# Designing a minibinder for a GTP pyrophosphokinase

The target is a GTP pyrophosphokinase from a Prolixibacteraceae bacterium.

Target sequence: MKDLIKWQKGDDEINNYQLKVLTNYIYVFTPKGDILQLPKGSTALDFAYRVHTSVGDRCKGVKINGKMGKIDDELKTGDMIEALLGKKTNVNKNWLDIVKTSFAREHIRKMVKIDDQNF

Starting binder: QPSLFYLELPDGTEIPISEKDFFRILRLYFIFLRAEPVSEEERERRERIFKRALRRIVEEIKAENQ

Backbone model:
């Protein structure tokens, strides 16, 4: 499976360059320009957890390439993602169906299990 | 062995590129095409600069592959 990155503007000769990535990873940006590596198929929520577990836990929405997106949107190489954070954690069981990475899934399971054990 | 990264040129030719050159180009892509410009004039200026920089990088890669 290949990722293609096109320069987005018109029919200019330069705009016909493309990067092809043959790895099992995608490479995405933070708003500051840091590059994060994620497995292919990762969602915006996986990105939030890849930044930090507290960012994932507090995530209430995302912007993808400057536009409002969904936390379950699948990412591709070249995307810029901004996690929108609330004041409190928002973790719930439904997030296990959203994340694709083991590190996010394992952390969400712990958070959901801890919440149940408080009773 | 096949490279994990390729650059496709406007004529459809694919050239293998190093991981270093892949990230170099990807960072240029961020600077010029993902970072939000303040105006359409700034966007157009960034594209001209990006196109020039990319052409130079391509020439360097072609020269190294000879």
């Amino acid at each position: 499976m290949k990722d293609l990155i096109k320069w987005q503007k018109g029919d200019d000769e330069i705009n016909n360059y493309q990067l092809k990535v043959l790895t099992n990873y995608i490479y995405v940006f933070t708003p500051k320009g840091d590059i994060l590596q994620l497995p292919k198929g990762s969602t915006a929520l996986d990105f939030a957890y890849r930044v930090h577990t507290s960012v994932g836990d507090r995530c209430k929405g995302v912007k993808i390439n400057g536009k409002m997106g969904k936390i379950d949107d699948e990412l591709k190489t070249g995307d810029m993602i901004e996690a929108l954070l609330g004041k409190k954690t928002n973790v719930n069981k439904n997030w296990l169906d959203i994340v694709k990475t083991s590190f996010a899934r394992e952390h969400i399971r712990k958070m959901v299990k801890i919440d149940d054990q408080n009773f | 062995q096949p490279s994990l990264f390729y650059l496709e040129l406007p004529d459809g030719t694919e050239i293998p590129i190093s991981e270093k050159d892949f990230f170099r180009i990807l960072r240029l892509y961020f600077i010029f095409l993902r970072a939000e410009p303040v105006s359409e004039e700034e966007r157009e200026r960034r594209e001209r600069i990006f196109k020039r920089a990319l052409r130079r990088i391509v020439e360097e890669i072609k020269a190294e592959n000879q």

All structures and binding outcomes here are computed predictions, not measurements.

## 1. Pro10 to Gln and Leu26 to Val

This mutant underperforms the starting binder in silico by a wide margin, and no reliable complex is predicted. Originally, the binder's loop residue Pro10 rests against target Asn16 and Tyr17, while Leu26, in the first helix, meets target Phe29 and Ile35. Glutamine loosens the loop, and valine is shorter and less suited to a helix, so either could be responsible.

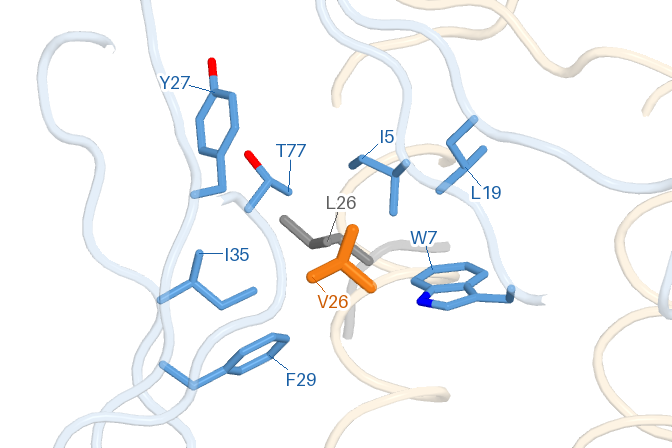
Leu26 to Val near target Phe29 and Ile35, with the old side chain gray, the new one orange and target residues blue. Throughout, dashed lines are the polar contacts of just the one model drawn; the text follows the consensus of the predictions, so the two can differ.

## 2. Leu4 to Ile and Phe23 to Trp

The modelled interaction gets weaker. In the binder's opening loop, Ile4 keeps the backbone hydrogen bond to target Leu22, but leans on that residue in place of Thr23. Trp23, in the first helix, touches target Tyr27 and Ile35 just as phenylalanine does, so its larger ring finds no new partner. The two effects cannot be separated here.

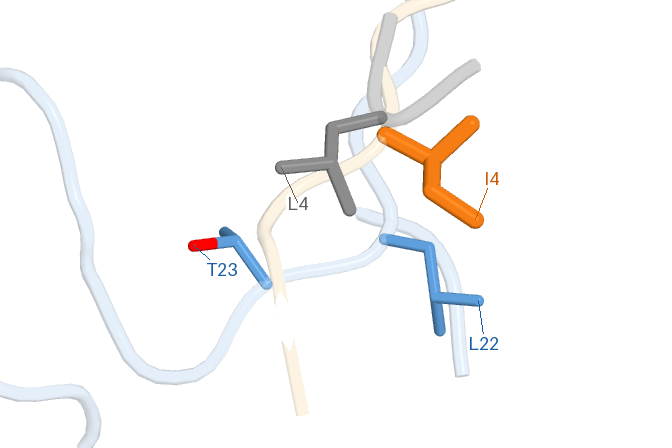
Leu4 to Ile beside target Leu22 and Thr23.

## 3. Phe30 to Asn and Phe50 to Gln

By the model, this mutant is less likely to bind. Phe30, in the binder's first helix, covers target Phe29, Lys32, Gly33 and Met80, whereas asparagine reaches only Phe29. In the second helix, position 50 loses its contact with target Trp7, and the binder shifts on the target. Replacing two rings with small polar groups probably leaves less nonpolar surface buried.

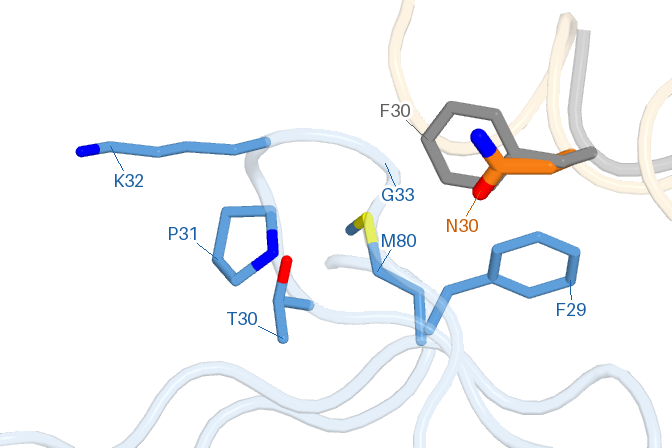
Phe30 to Asn among target Phe29, Lys32, Gly33 and Met80.

## 4. Phe30 to Ile

Changed at this position alone, the binder underperforms in silico. Isoleucine retains target Phe29 and picks up Gly78, but gives up Lys32, Gly33 and Met80. Being hydrophobic is apparently not enough: this patch seems to need the reach and flat face of a ring.

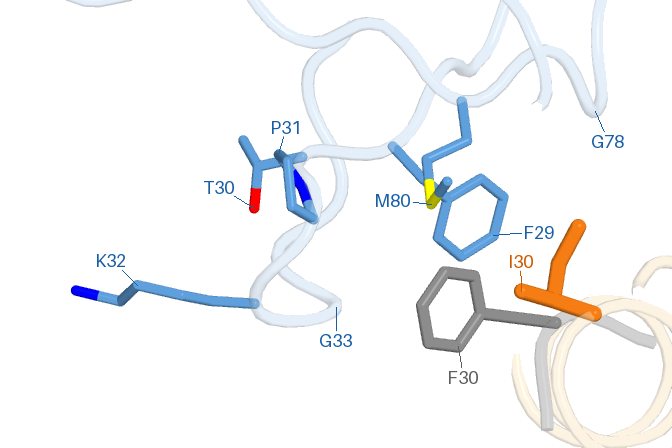
Phe30 to Ile near target Phe29, Gly33, Gly78 and Met80.

## 5. Glu47 to Gln

The modelled interaction is essentially unchanged. Glu47, in the binder's second helix, only grazes target Lys9. Glutamine hydrogen bonds to the backbone of Lys9 and touches Gly10 and Ile14, but a bond on an exposed loop may do little more than replace one to water. The starting binder remains the best design so far.

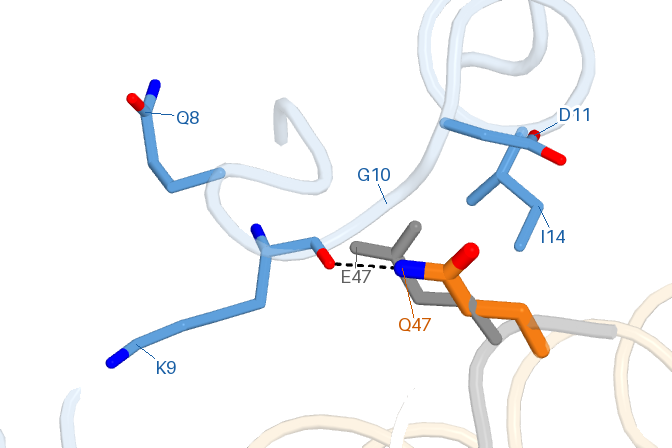
Glu47 to Gln beside target Lys9, Gly10 and Ile14.

## 6. Leu4 to Thr

This mutation makes binding less likely, by the model. The binder's backbone still bonds to target Leu22, but the side chain no longer lies against Thr23. Threonine and isoleucine both branch close to the backbone and both lose this contact, which suggests that leucine's shape matters.

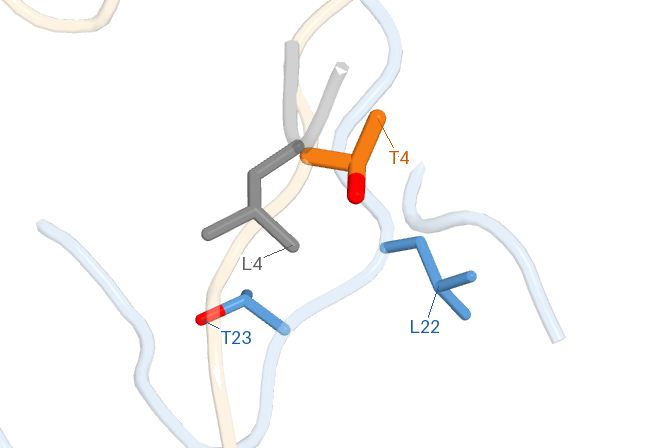
Leu4 to Thr beside target Leu22 and Thr23.

## 7. Lys51 to Phe

The mutant outperforms the starting binder in silico. From the binder's second helix, Lys51 touches only target Ile14, while phenylalanine settles against Trp7, Asn15 and Tyr17. Nearby, binder Arg55 gains a hydrogen bond to target Asn15, and binder Pro10 now meets Ile14. A rigid ring probably suits the two target aromatics better than a flexible, charged chain. Phe51 is carried forward in the best design so far.

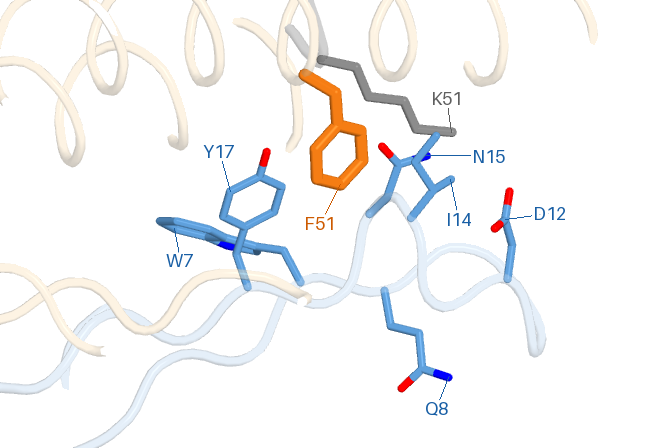
Lys51 to Phe among target Trp7, Ile14, Asn15 and Tyr17.

## 8. Leu7 to Glu and Ile17 to Val

The modelled interaction becomes far weaker, with no dependable placement of the binder. Leu7 belongs to the binder's first strand, which pairs with a target strand, and lies on target Tyr17 and Leu19. Binder Ile17, in a loop, hardly reaches Leu19. A charge forced onto a nonpolar surface is the likelier cause, although neither mutation is tested alone.

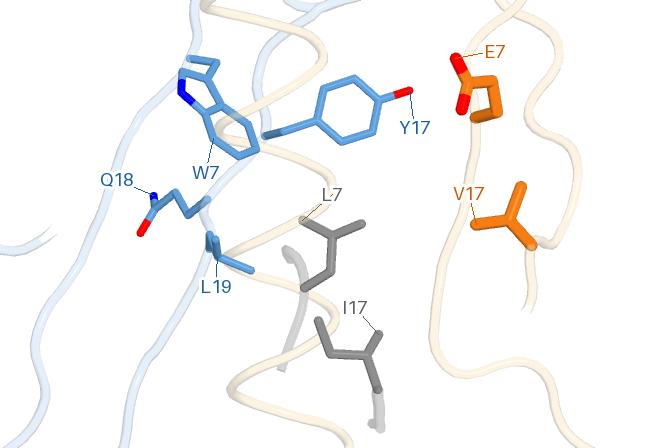
Leu7 to Glu and Ile17 to Val, overlaid on the earlier design's pose near target Tyr17 and Leu19.

## 9. Leu9 to Tyr and Leu26 to Ile

By the model, this mutant is much less likely to bind than the best design so far. Tyr9, on the binder's first strand, keeps leucine's contact with target Tyr17 and adds a hydrogen bond, but binder Phe51 loses its own contact with Tyr17. Ile26 stays on target Phe29 and trades Ile35 for Ile5. Crowding around Tyr17 or a poor fit of isoleucine in the helix could outweigh the new bond.

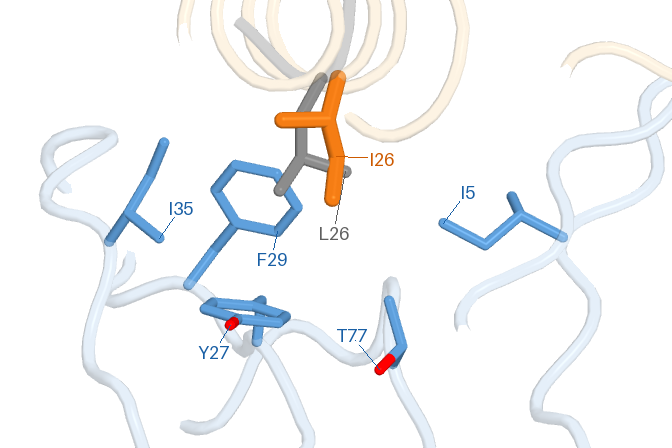
Leu26 to Ile near target Ile5, Phe29 and Ile35.

## 10. Ile17 to Leu and Leu26 to Met

Together these mutations strengthen the modelled interaction. Binder position 17 still only brushes target Leu19. Met26 gives up target Ile35 but keeps Phe29 and extends to Leu19, Tyr27 and Thr77, as a long, unbranched side chain can on an uneven surface. The contacts point toward methionine, though its contribution is not isolated. Both mutations join Phe51 in the best design so far.

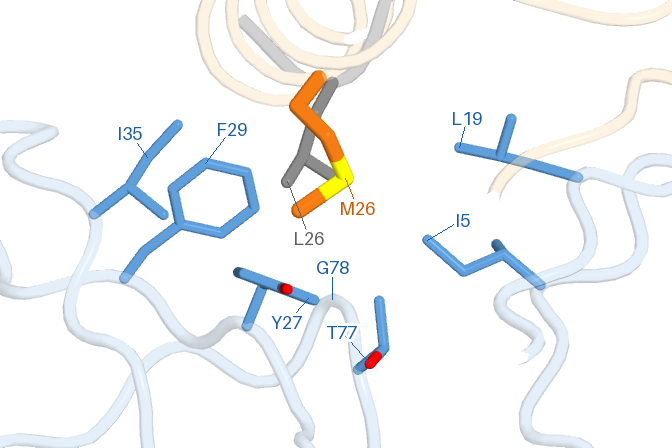
Leu26 to Met among target Leu19, Tyr27, Phe29 and Thr77.

## 11. Tyr29 to Trp and Phe30 to Glu

In silico, this mutant underperforms the best design so far. Trp29, in the binder's first helix, meets the same target residues as tyrosine: Ile5, Trp7, Phe29 and Gly78. Glu30 keeps target Phe29 and Gly33 but loses Lys32 and Met80, and forms no salt bridge with the lysine. The result is consistent with a need for a ring at position 30, though tryptophan may also contribute.

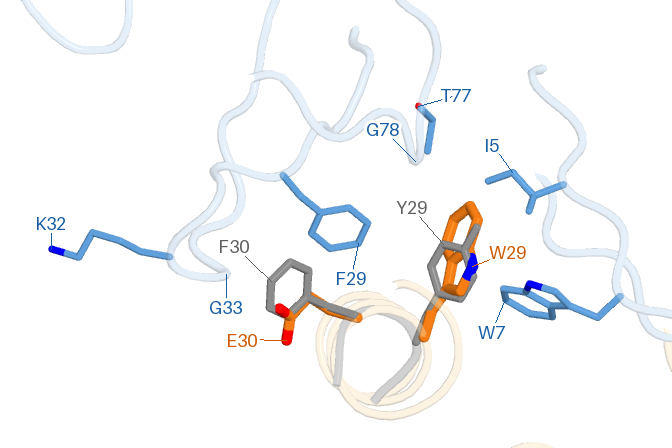
Tyr29 to Trp and Phe30 to Glu near target Trp7, Phe29, Lys32 and Gly33.

## 12. Tyr29 to His and Phe30 to Tyr

Here the modelled interaction weakens sharply. The binder's His29 hydrogen bonds to target Trp7 and still touches Phe29, but no longer reaches Ile5 or Gly78. Tyr30 keeps all of phenylalanine's partners and adds hydrogen bonds to the backbone of target Pro31 and Gly33. The lost packing is at position 29, making the smaller, more polar histidine the main suspect.

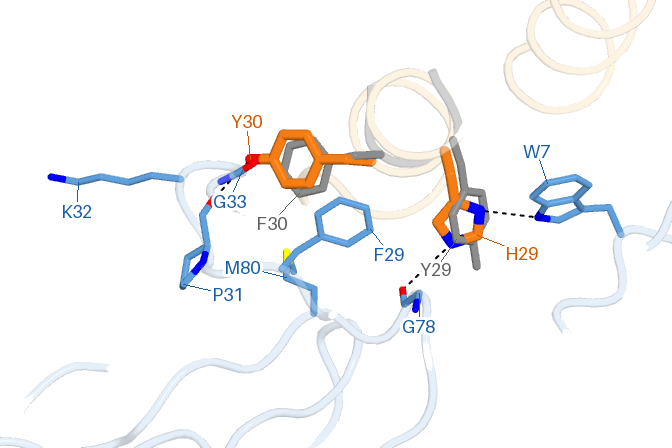
Phe30 to Tyr and Tyr29 to His near target Trp7, Phe29, Pro31 and Gly33.

## 13. Phe22 to Leu and Met26 to Thr

Binding becomes far less likely by the model, which cannot settle on a complex. Binder Phe22 and Met26 sit one helical turn apart and share target Leu19 and Tyr27, with Phe22 also covering Val21. Shrinking both probably hollows out the center of the interface. Valine, isoleucine and threonine at position 26 all accompany large losses, though always alongside another mutation.

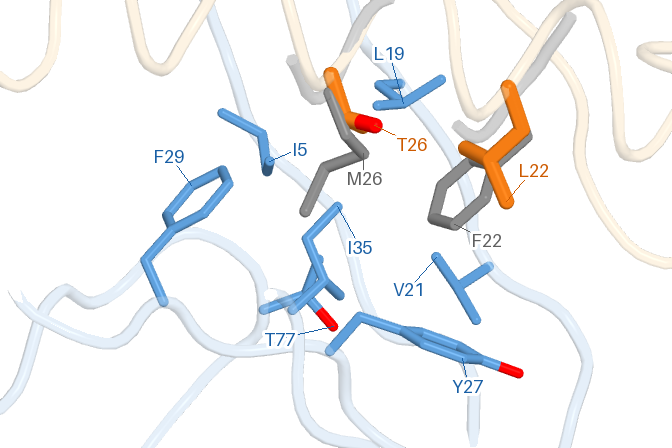
Met26 to Thr and Phe22 to Leu, overlaid on the earlier design's pose near target Leu19, Val21, Tyr27 and Phe29.

## 14. Phe5 to Tyr and Phe22 to Lys

This mutant underperforms severely in silico and has no trustworthy bound structure. Phe5, on the binder's first strand, normally lies against target Val21, Thr23 and Tyr27, in the same nonpolar cluster as binder Phe22. Burying a lysine there is plausibly more costly than adding a hydroxyl, but the pair does not reveal each one's share.

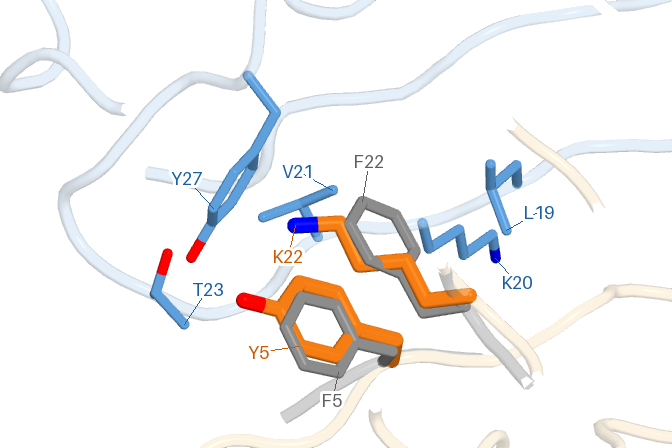
Phe5 to Tyr and Phe22 to Lys, overlaid on the earlier design's pose near target Leu19, Val21, Thr23 and Tyr27.

## 15. Phe30 to Tyr

On its own, this mutation leaves the binder about as likely to bind, by the model, and is not kept. The ring still covers target Phe29, Lys32 and Gly33, losing Met80 while gaining hydrogen bonds to the backbone of Pro31 and Gly33. Since tyrosine is tolerated, the large loss in mutant 12 most likely comes from His29, alone or in combination with it.

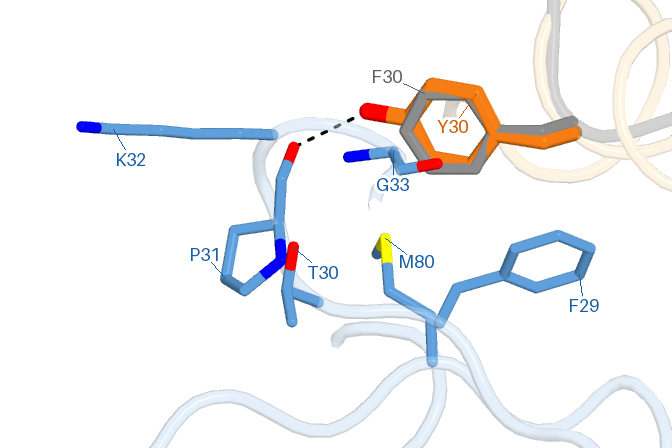
Phe30 to Tyr among target Phe29, Pro31, Lys32 and Gly33.

## 16. Leu7 to Gly and Glu8 to Gln

The modelled interaction is weaker with these two changes to the binder's first strand. Gly7 has no side chain to cover target Tyr17 and Leu19, and glycine also tends to destabilize strands. Gln8 keeps the backbone pairing with target Gln18 and adds another hydrogen bond to it, but forfeits the salt bridge to Lys20. Either loss could explain the decline.

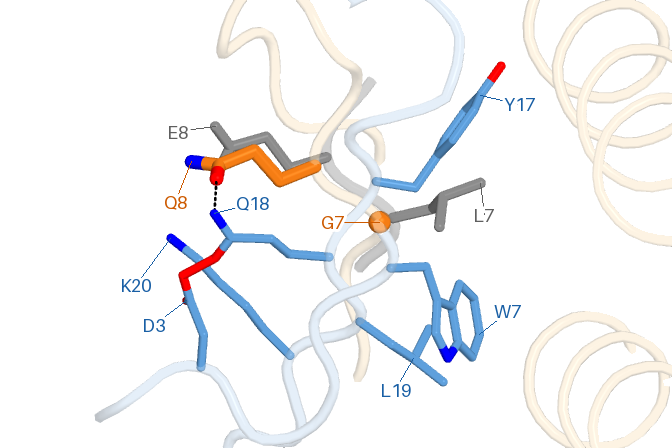
Glu8 to Gln and Leu7 to Gly along target Tyr17, Gln18, Leu19 and Lys20.

## 17. Ile25 to Val

In silico, the mutant performs on a par with the best design so far. Val25, in the binder's first helix, preserves the contact with target Trp7 and also touches Leu19. Isoleucine's extra carbon seems dispensable, but removing it brings no advantage, so Ile25 stays.

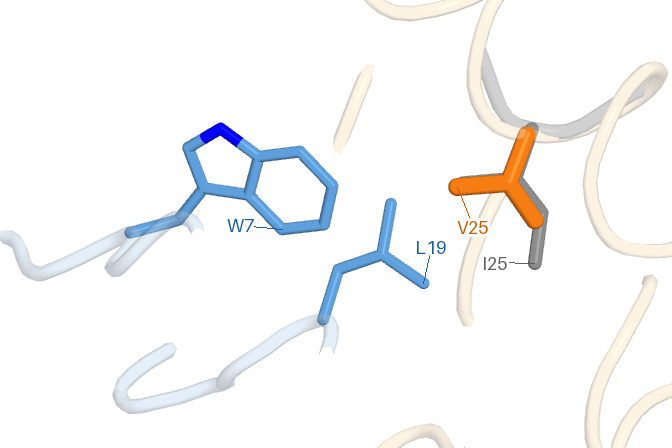
Ile25 to Val beside target Trp7 and Leu19.

## 18. Leu33 to Ile

The modelled interaction holds roughly steady. Leu33, late in the binder's first helix, makes only glancing contact with target Trp7, and isoleucine makes no lasting contact at all. This position probably lies too far toward the rim for the swap to matter, and leucine is retained.

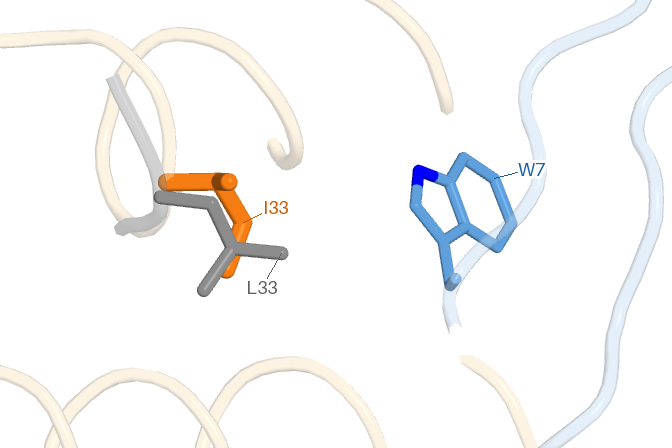
Leu33 to Ile near target Trp7.

## What this target wants from a binder

The best design overall is mutant 10, which carries Ile17 to Leu, Leu26 to Met and Lys51 to Phe. It far outperforms the starting binder in silico, and its interface is predicted with confidence.

Final binder: QPSLFYLELPDGTEIPLSEKDFFRIMRLYFIFLRAEPVSEEERERRERIFFRALRRIVEEIKAENQ

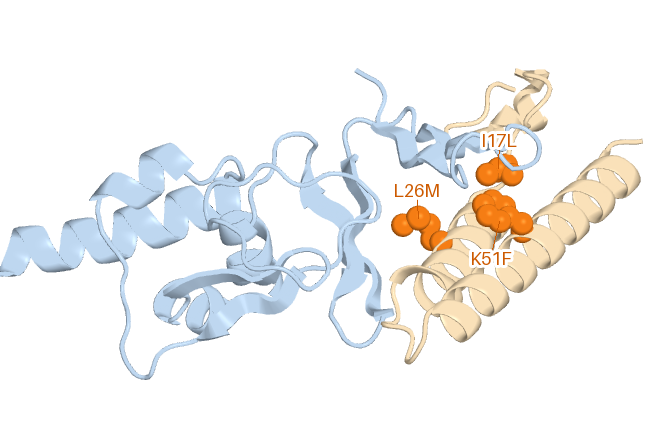
The final complex, with the target pale blue, the binder pale orange and the side chains that differ from the start as orange spheres.

The predictions favor a paired strand flanked by broad hydrophobic packing. Binder residues 4, 6 and 8 make backbone hydrogen bonds to target Leu22, Lys20 and Gln18. Along this stretch, the preferred design has leucine at 4, a nonpolar side chain at 7 over target Tyr17 and Leu19, and Glu8 paired with target Lys20.

In the binder's first helix, the predictions favor Phe22 and a long, flexible Met26 over target Leu19 and Tyr27, a large aromatic such as Tyr29 against target Trp7 and Phe29, and phenylalanine or tyrosine at 30. In the second helix, they favor phenylalanine at 51, against target Trp7 and Tyr17. The preferences at 4, 30 and 51 rest on single mutations, while the others are inferred from pairs. Binder positions 25, 33 and 47 tolerate the conservative changes tried.

The predictions disfavor charged or small residues at binder positions 7, 22 and 30, histidine at 29, and side chains that branch next to the backbone at 4 and 26. Extra hydrogen bonds bring no clear gain by themselves, whereas both improvements extend nonpolar contact with the target's aromatic residues.